A leucine sits midway along one beta strand of the target, a Tat pathway signal sequence domain protein from Alphaproteobacteria, with both hydrophobic and acidic residues nearby. The binder is a nanobody, a single antibody domain whose framework carries the loops CDR1, CDR2 and CDR3. All structures and outcomes here are computed predictions, untested by experiment.

The target sequence, which may be one domain of the protein: MLTRLSPYSPLSFALALFASATSSQAQDAAADVMLELNRVDQIDTACRLTFMARNGLAEDIGSFALETVLIDAEGRVAQLTVFDFGALPAGTPRVRQFDLAELRCDTLGRVLINGVAECAGPVDCAERLRFETRTELELIG

The starting nanobody: EVQLVESGGGLVQAGESLRLSCAASGSTFNIRITGWYRQPPGKQREGVAAIVSDGKTYYAESVKGRFAISKANAKNTVYLQMNSLRPEDTAVYYCKVVQLRDSYWGQGTQVTVSS

Predicted structure:
């Protein structure tokens, strides 16, 4: 039964294959760039933030960087920085760590992502950005 | 490669106003965030206000409603307008600029508020 059906028997395969162009459209559905604050660790005098970034878009992001304002638990501006994630290949999670010099982690309340400093490739990168946290720090944007 | 010149500090009486300036020179076209910090006598440096390249501003709770941060892009200058000054605002005020991979501090300007 099944072997009699070599439906991709031979040659016409090559040509019927351009029906497979439809599979590339399926990759665009419900795509986003997910940024998860995964861990917060006090490393000597610095506070280390560990992020997991998942580029769920169809296209690679050649360079990804975020303008960031860190707010402490008392509402003060603790630090201003840009988190440079580098390249985010499509479909593969990346882990990035950032050390906030001379800062105690237990004083932080919020990580505010103010905007996209760089997103090389996709046109609507900022609109596709989503945030999660596995820590007690709020990650918002 | 960014140089910062702070100015506008001085001695004033409580209730008065001062305007601080932070003039940036060098490779300034890629500055993403500019902020003001202060170090009160005998205390750690603390953040006061920030302005981001898109114009959004952020303030410490202790200065909200009294201080305003703004920028003049044509002059590469960021201002901190400080109104209704109090003795507890006495500090050395520092400007910081943040680029994609580097950040720079100014040398500081003294603000003293007498009662």
């Amino acid at each position: 039964m099944l072997t009699r059906l070599s439906p991709y028997s031979p040659l016409s395969f090559a040509l019927a294959l351009f029906a497979s162009a439809t599979s590339s459209q399926a990759q665009d559905a419900a795509a986003d760039v997910m940024l998860e604050l995964n861990r917060v660790d006090q490393i000597d005098t610095a506070c280390r933030l560990t992020f997991m970034a998942r580029n769920g878009l169809a296209e690679d992001i050649g360079s990804f960087a975020l303008e960031t304002v860190l707010i402490d638990a008392e509402g003060r501006v603790a630090q201003l920085t840009v988190f440079d994630f580098g390249a985010l290949p499509a479909g593969t999670p990346r882990v990035r760590q950032f050390d906030l010099a001379e800062l105690r982690c237990d004083t932080l309340g919020r990580v505010l992502i103010n905007g996209v400093a760089e997103c090389a490739g996709p046109v609507d990168c900022a609109e596709r950005l989503r945030f999660e946290t596995r820590t007690e720090l709020e990650l918002i944007g | 490669e960014v140089q910062l010149v702070e100015s506008g500090g001085g001695l004033v009486q409580a209730g008065e106003s001062l305007r601080l300036s932070c003039a940036a020179s060098g490779s300034t076209f890629n500055i993403r965030i500019t902020g003001w910090y202060r170090q009160p006598p005998g205390k750690q440096r603390e953040g006061v206000a920030a302005i981001v390249s898109d114009g959004k501003t952020y303030y410490a709770e202790s200065v909200k409603g009294r201080f305003a941060i703004s920028k003049a892009n044509a002059k590469n200058t960021v201002y901190l307008q400080m109104n209704s000054l109090r003795p507890e605002d006495t500090a050395v005020y520092y400007c910081k600029v943040v680029q994609l991979r580097d950040s720079y501090w100014g040398q500081g300007t003294q603000v003293t508020v007498s009662s």

Residues are numbered sequentially along each chain, not by an antibody scheme. Each variant is built on the current lead and compared with it. The first lead is the starting nanobody, which the model cannot place on the target with confidence.

The first variant, V98L, lengthens a hydrophobic side chain in the binder's CDR3, where Val98 has no contacts that can be trusted. Predicted affinity falls. The variant has no reliable placement either, so the structure offers no explanation.

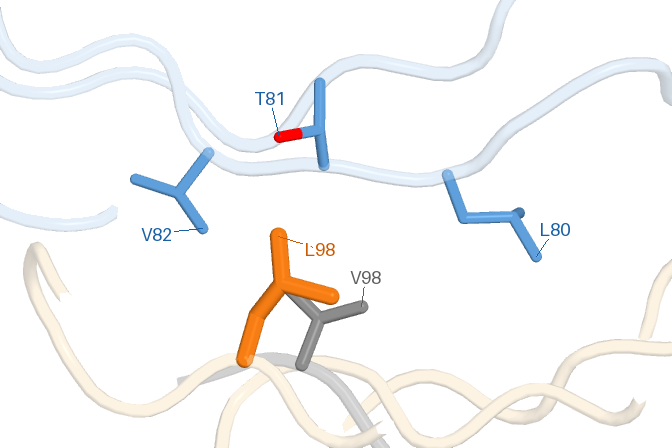
V98L beside target Leu80, Thr81 and Val82, with the old side chain in gray, the new one in orange and target residues in blue. Only one of the repeated predictions is pictured each time, with dashes for its possible hydrogen bonds; some don't hold up in repeat predictions, and the text doesn't count them.

A50V replaces the methyl group of the binder's Ala50, in CDR2, with a branched side chain. The alanine's partners are unknown at this stage. The mutation is predicted to impair binding. Extra bulk may be unwelcome here, but without a settled complex that is a guess.

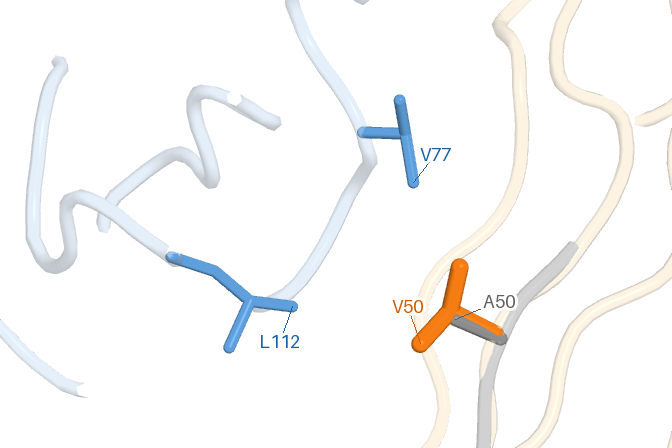
A50V near target Val77 and Leu112, with the old binder laid onto the new pose.

V52A makes the opposite exchange nearby in CDR2, trimming a valine whose contacts are also undefined. The modelled interaction gets weaker. Placement stays uncertain, so the loss cannot be traced to a particular contact.

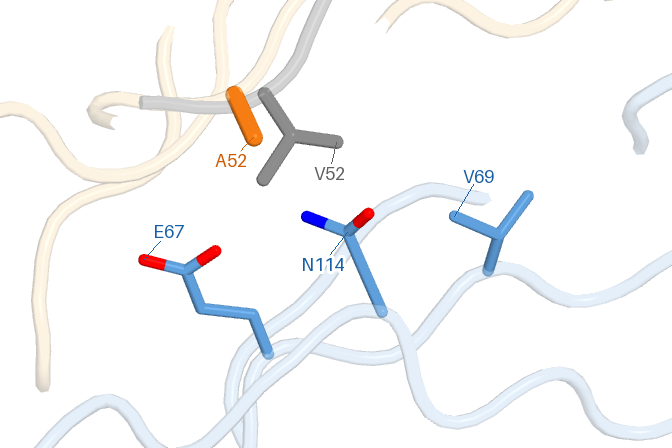
V52A with target Glu67, Val69 and Asn114.

G35H+V52D+K96R alters every CDR of the still unplaced binder, adding a ring in CDR1, an acid in CDR2 and a larger basic group in CDR3. By the model, this variant is less likely to bind. No dependable complex emerges, and the effects of the three mutations cannot be separated.

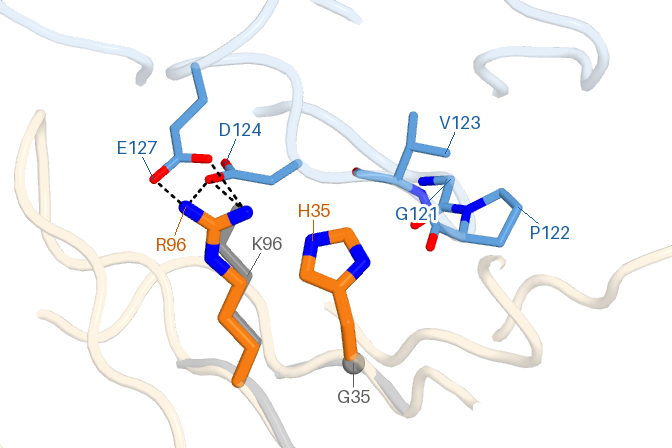
K96R and G35H near target Pro122, Val123, Asp124 and Glu127, with the old binder laid onto the new pose.

With L100M, a CDR3 leucine with no established partner becomes an unbranched, more flexible methionine. The predicted effect is negative. The model remains unsure where the nanobody sits, leaving the cause open.

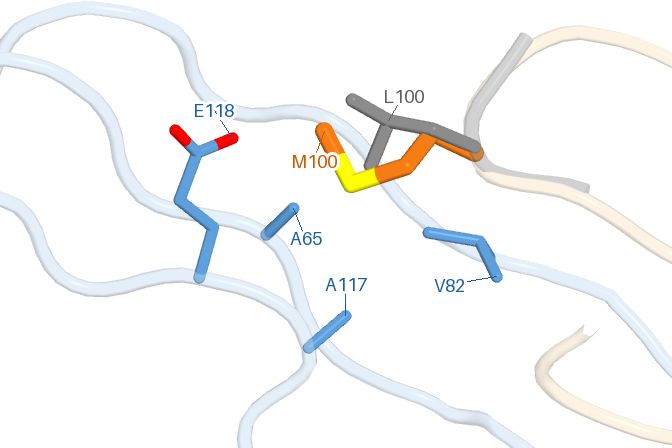
L100M with target Ala65, Val82, Ala117 and Glu118.

K96M removes the charge of the binder's Lys96, at the base of CDR3, while keeping a long side chain. What the lysine touches is unresolved. Predicted affinity drops, and there are again no trustworthy contacts to interpret.

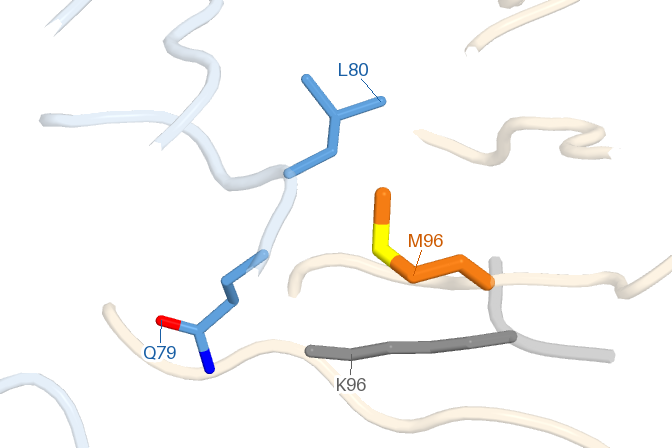
K96M beside target Gln79 and Leu80.

In CDR1, R32Y trades an arginine of undetermined role for a neutral aromatic residue. The modelled interaction weakens. This variant also fails to settle on the target, and the starting sequence remains the current lead.

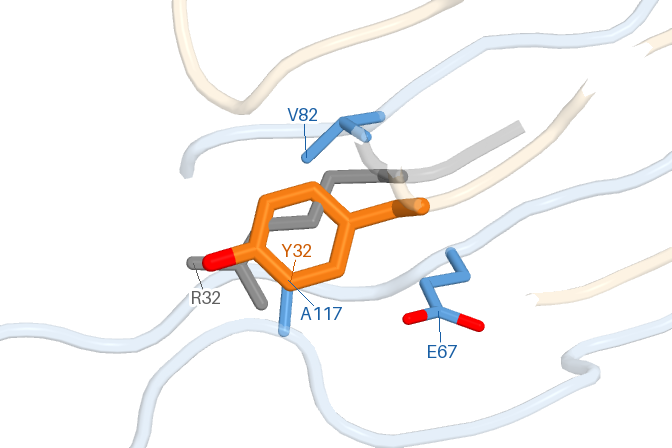
R32Y with target Glu67, Val82 and Ala117.

L100I returns to the binder's Leu100, still without defined contacts, and moves its branch point closer to the backbone. The mutation is predicted to improve binding, and the variant becomes the current lead. The complex is now credible enough to read: Ile100 lies against target Val82, Asp84 and Glu118. Since leucine and methionine are similarly hydrophobic, the advantage probably comes from shape, with the beta-branched isoleucine fitting better or restraining the loop.

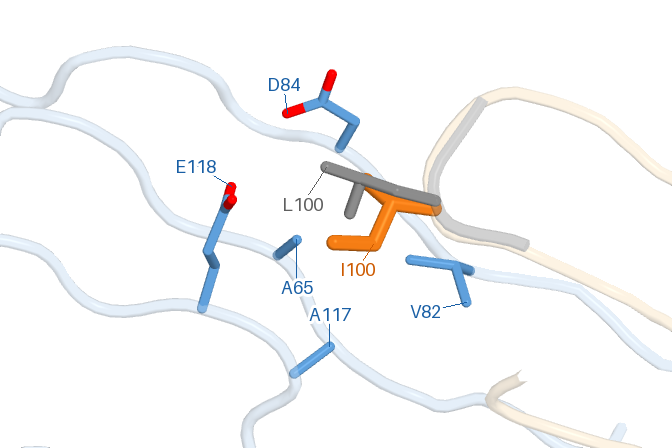
L100I with target Val82, Asp84 and Glu118 among the surrounding residues.

V52Y puts a large aromatic side chain in CDR2, where Val52 rests on target Asn114. Predicted affinity rises sharply, and the mutation joins L100I in the current lead. Tyr52 lies against target Glu67, and contacts change well beyond it. Binder Tyr37 meets target Gln79, binder Lys96 hydrogen-bonds to that glutamine, and binder Tyr58 reaches target Leu80. In exchange, binder Arg32 and Ser53 lose contacts with Glu67, and binder Ala50 eases away from Leu80. The ring may offer a broad surface that seats the whole nanobody better across the strands.

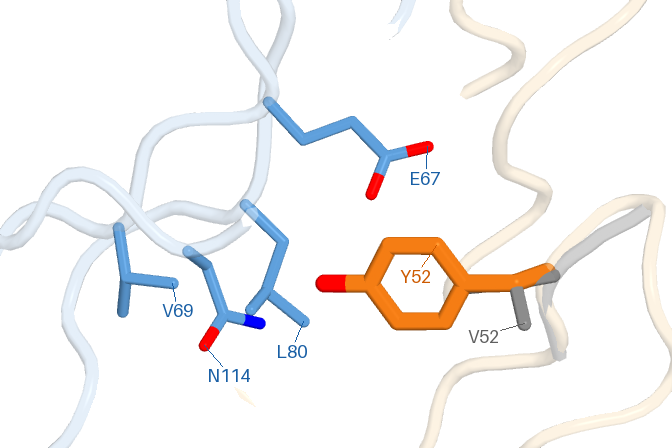
V52Y with target Glu67, Val69, Leu80 and Asn114, the old binder laid onto the new pose.

A50G removes the side chain of binder Ala50, which now only grazes target Leu80. The predicted effect is strongly negative. Gly50 is just as marginal a contact, but elsewhere binder Tyr37 leaves target Gln79, and hydrogen bonds disappear between binder Gly47 and the target Val77 backbone, and between binder Arg32 and the target Ala117 backbone. New contacts made by Arg32 and Tyr52 do not compensate. With valine also unfavorable, though in an unplaced design, alanine may be the size that supports CDR2 without crowding it.

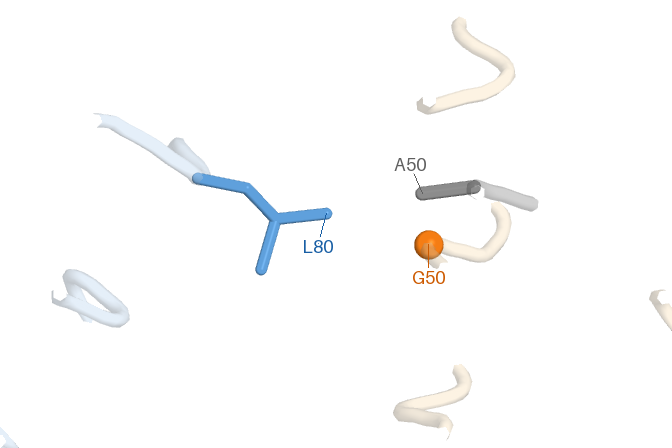
A50G next to target Leu80.

Y52T+K56R+R101L changes CDR2 and CDR3 together. In the current lead, binder Tyr52 rests on target Glu67, binder Lys56 has no lasting partner, and binder Arg101 forms a salt bridge with target Asp84. The model finds this variant far less likely to bind and can no longer place it reliably. Losing the ring or the charge pair could each be responsible, but no single mutation is isolated.

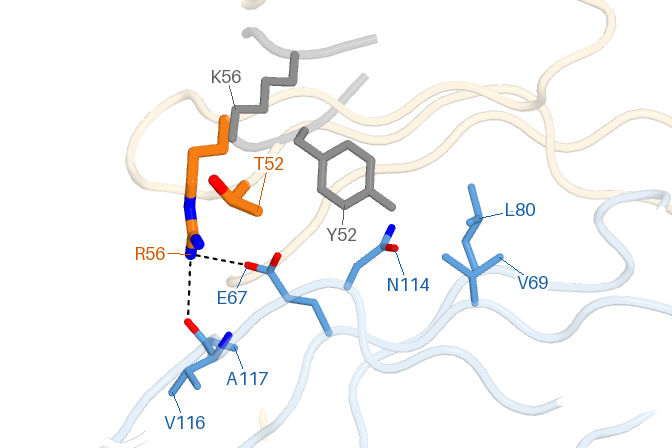
Y52T and K56R with target residues including Glu67, Val69, Leu80 and Asn114.

I33E+V98Q+R101L pairs the same replacement of Arg101 with two polar substitutions. Beforehand, Ile33 in CDR1 touches target Leu80 and Thr81, while Val98 in CDR3 touches target Thr81 and Val82. Predicted affinity falls steeply. The binding arrangement becomes uncertain too. Burying an acid or an amide against a largely nonpolar strand is usually costly, although the missing salt bridge to target Asp84 is also a plausible cause.

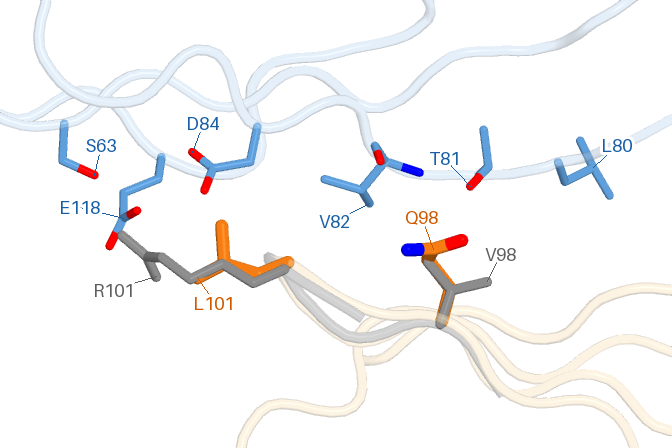
R101L and V98Q near target Leu80, Thr81, Val82 and Asp84, with the variant laid onto the earlier design's pose.

I33L+D54G+K56N swaps binder Ile33, on target Leu80 and Thr81, for its isomer and removes two CDR2 charges that make no consistent contact. The modelled interaction gets stronger, and all three mutations enter the current lead. Leu33 keeps the same partners, Gly54 stays out of steady contact, and Asn56 both touches and hydrogen-bonds to target Glu67. The nanobody shifts, bringing its Tyr37 and Ala50 against target Leu80, while its Arg32 trades the target Ala117 backbone for a salt bridge with Asp84. Binder Lys96 loses its bond to target Gln79, and binder Val98 leaves target Thr81. The asparagine's hydrogen bond is an attractive explanation, but the gain belongs to the set.

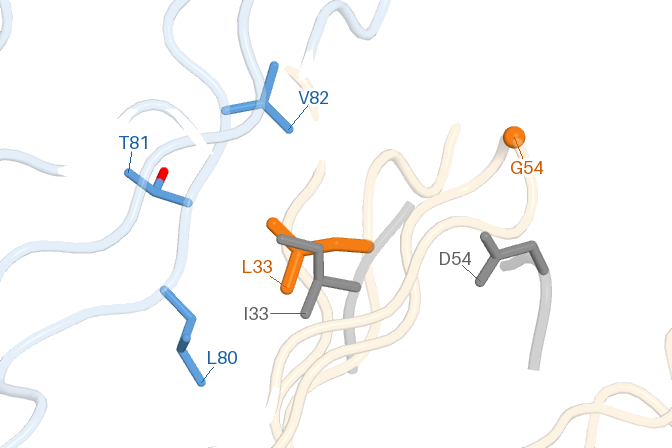
I33L and D54G, shown with target Leu80, Thr81 and Val82.

Y52L keeps binder position 52 hydrophobic but removes the ring and hydroxyl. By now, Tyr52 lies against target Glu67 and Val82 and hydrogen-bonds to the backbone of target Thr68. The mutation is predicted to impair binding severely. Leu52 settles on target Val69 and Asn114 instead, and the nanobody moves: its Arg32 switches from target Asp84 to Glu67, and its Asn56 lets go of that glutamate. Tyrosine's reach and hydroxyl seem to matter more than hydrophobicity alone, consistent with the poorer showing of every smaller residue tried here.

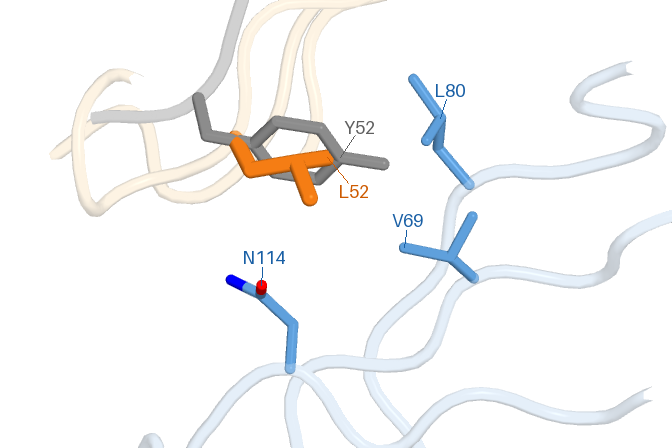
Y52L with target Val69, Leu80 and Asn114, the old binder laid onto the new pose.

Y58R puts a long, charged side chain at the end of CDR2, where Tyr58 covers target Val69, Val77, Leu80, Leu112 and Asn114. The modelled interaction becomes much weaker. No convincing placement survives. A likely reason is that this mostly hydrophobic patch offers little to repay arginine for shedding its water.

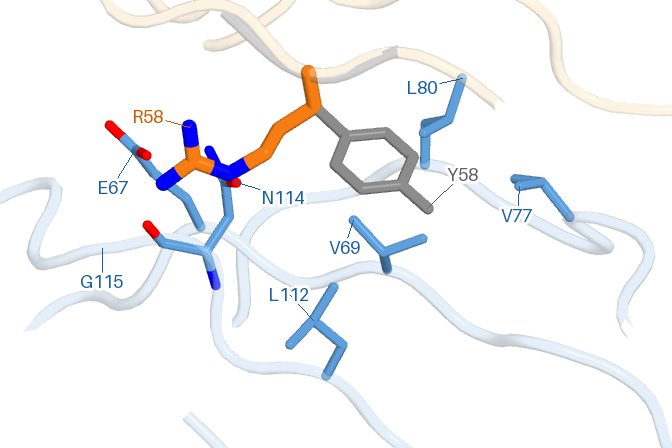
Y58R near target Val69, Val77, Leu80, Leu112 and Asn114, with the variant laid onto the earlier design's pose.

Y58I replaces the same tyrosine, over the same patch, with a compact aliphatic residue. Predicted affinity falls, though less than with arginine. Ile58 retains target Val69 and Asn114 but no longer reaches Val77, Leu80 or Leu112. Together, the two variants suggest that nonpolar character preserves the placement, while covering the patch takes the breadth of a ring.

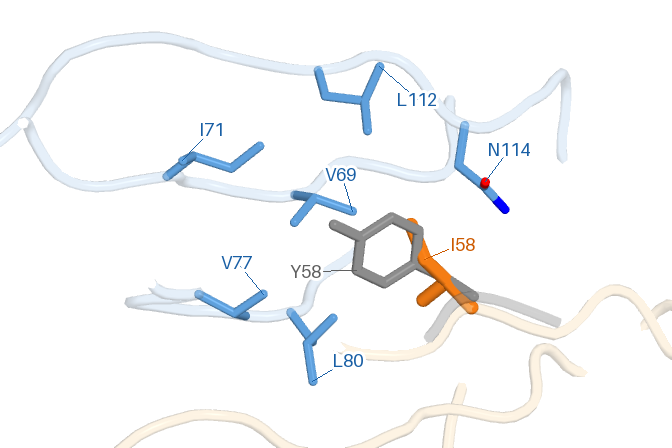
Y58I with target Val69, Ile71, Val77, Leu80, Leu112 and Asn114.

N56I exchanges binder Asn56, the CDR2 amide that touches and hydrogen-bonds to target Glu67, for a hydrocarbon of similar size. By the model, the variant is much less likely to bind. Ile56 still touches the glutamate, but the hydrogen bond is gone. A carboxylate shielded from water without a donor is probably the penalty, which supports a polar role for this position.

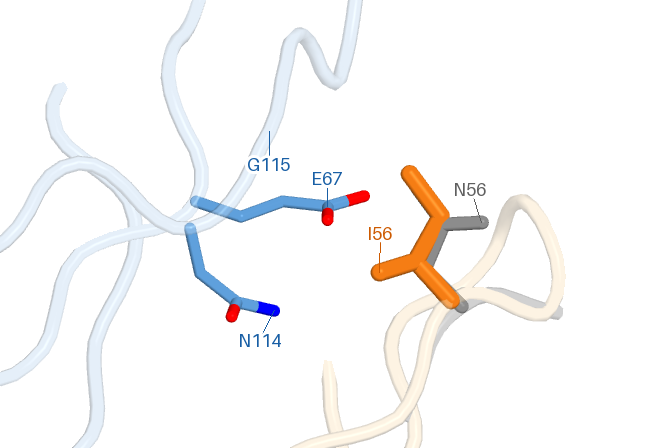
N56I beside target Glu67, Asn114 and Gly115.

The best design overall is I33L+V52Y+D54G+K56N+L100I, with a confidently modelled interface and far better predicted binding than the starting nanobody.

Its sequence: EVQLVESGGGLVQAGESLRLSCAASGSTFNIRLTGWYRQPPGKQREGVAAIYSGGNTYYAESVKGRFAISKANAKNTVYLQMNSLRPEDTAVYYCKVVQIRDSYWGQGTQVTVSS

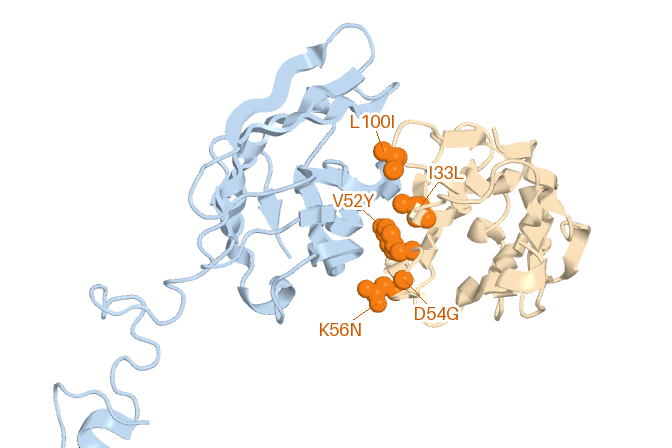
The final complex, with the target in pale blue, the binder in pale orange and side chains that differ from the start as orange spheres.

For this target, the predictions favor a binder that covers the hydrophobic strand surface around Leu80 and gives the neighboring acids polar partners. CDR2 carries much of the interface. It does best with tyrosine at 58 over target Val69, Val77, Leu80 and Leu112, tyrosine at 52 reaching target Glu67, Val82 and the Thr68 backbone, a hydrogen-bond donor such as asparagine at 56 for Glu67, and alanine at 50 against Leu80.

Around that core, the favored design has an aliphatic residue at binder position 33 on target Leu80 and Thr81, and arginine at 32 paired with target Asp84. Hydrogen bonds join framework Tyr37 and Gly47 to the target backbone at Leu80 and Val77, and the backbone of binder Thr57 to target Asn114. Isoleucine is preferred at binder position 100, although it is not among the final complex's main contacts.

The predictions argue against smaller, nonaromatic residues at binder positions 52 and 58, a positive charge over the hydrophobic patch, a nonpolar residue at 56, and either shrinking or enlarging Ala50.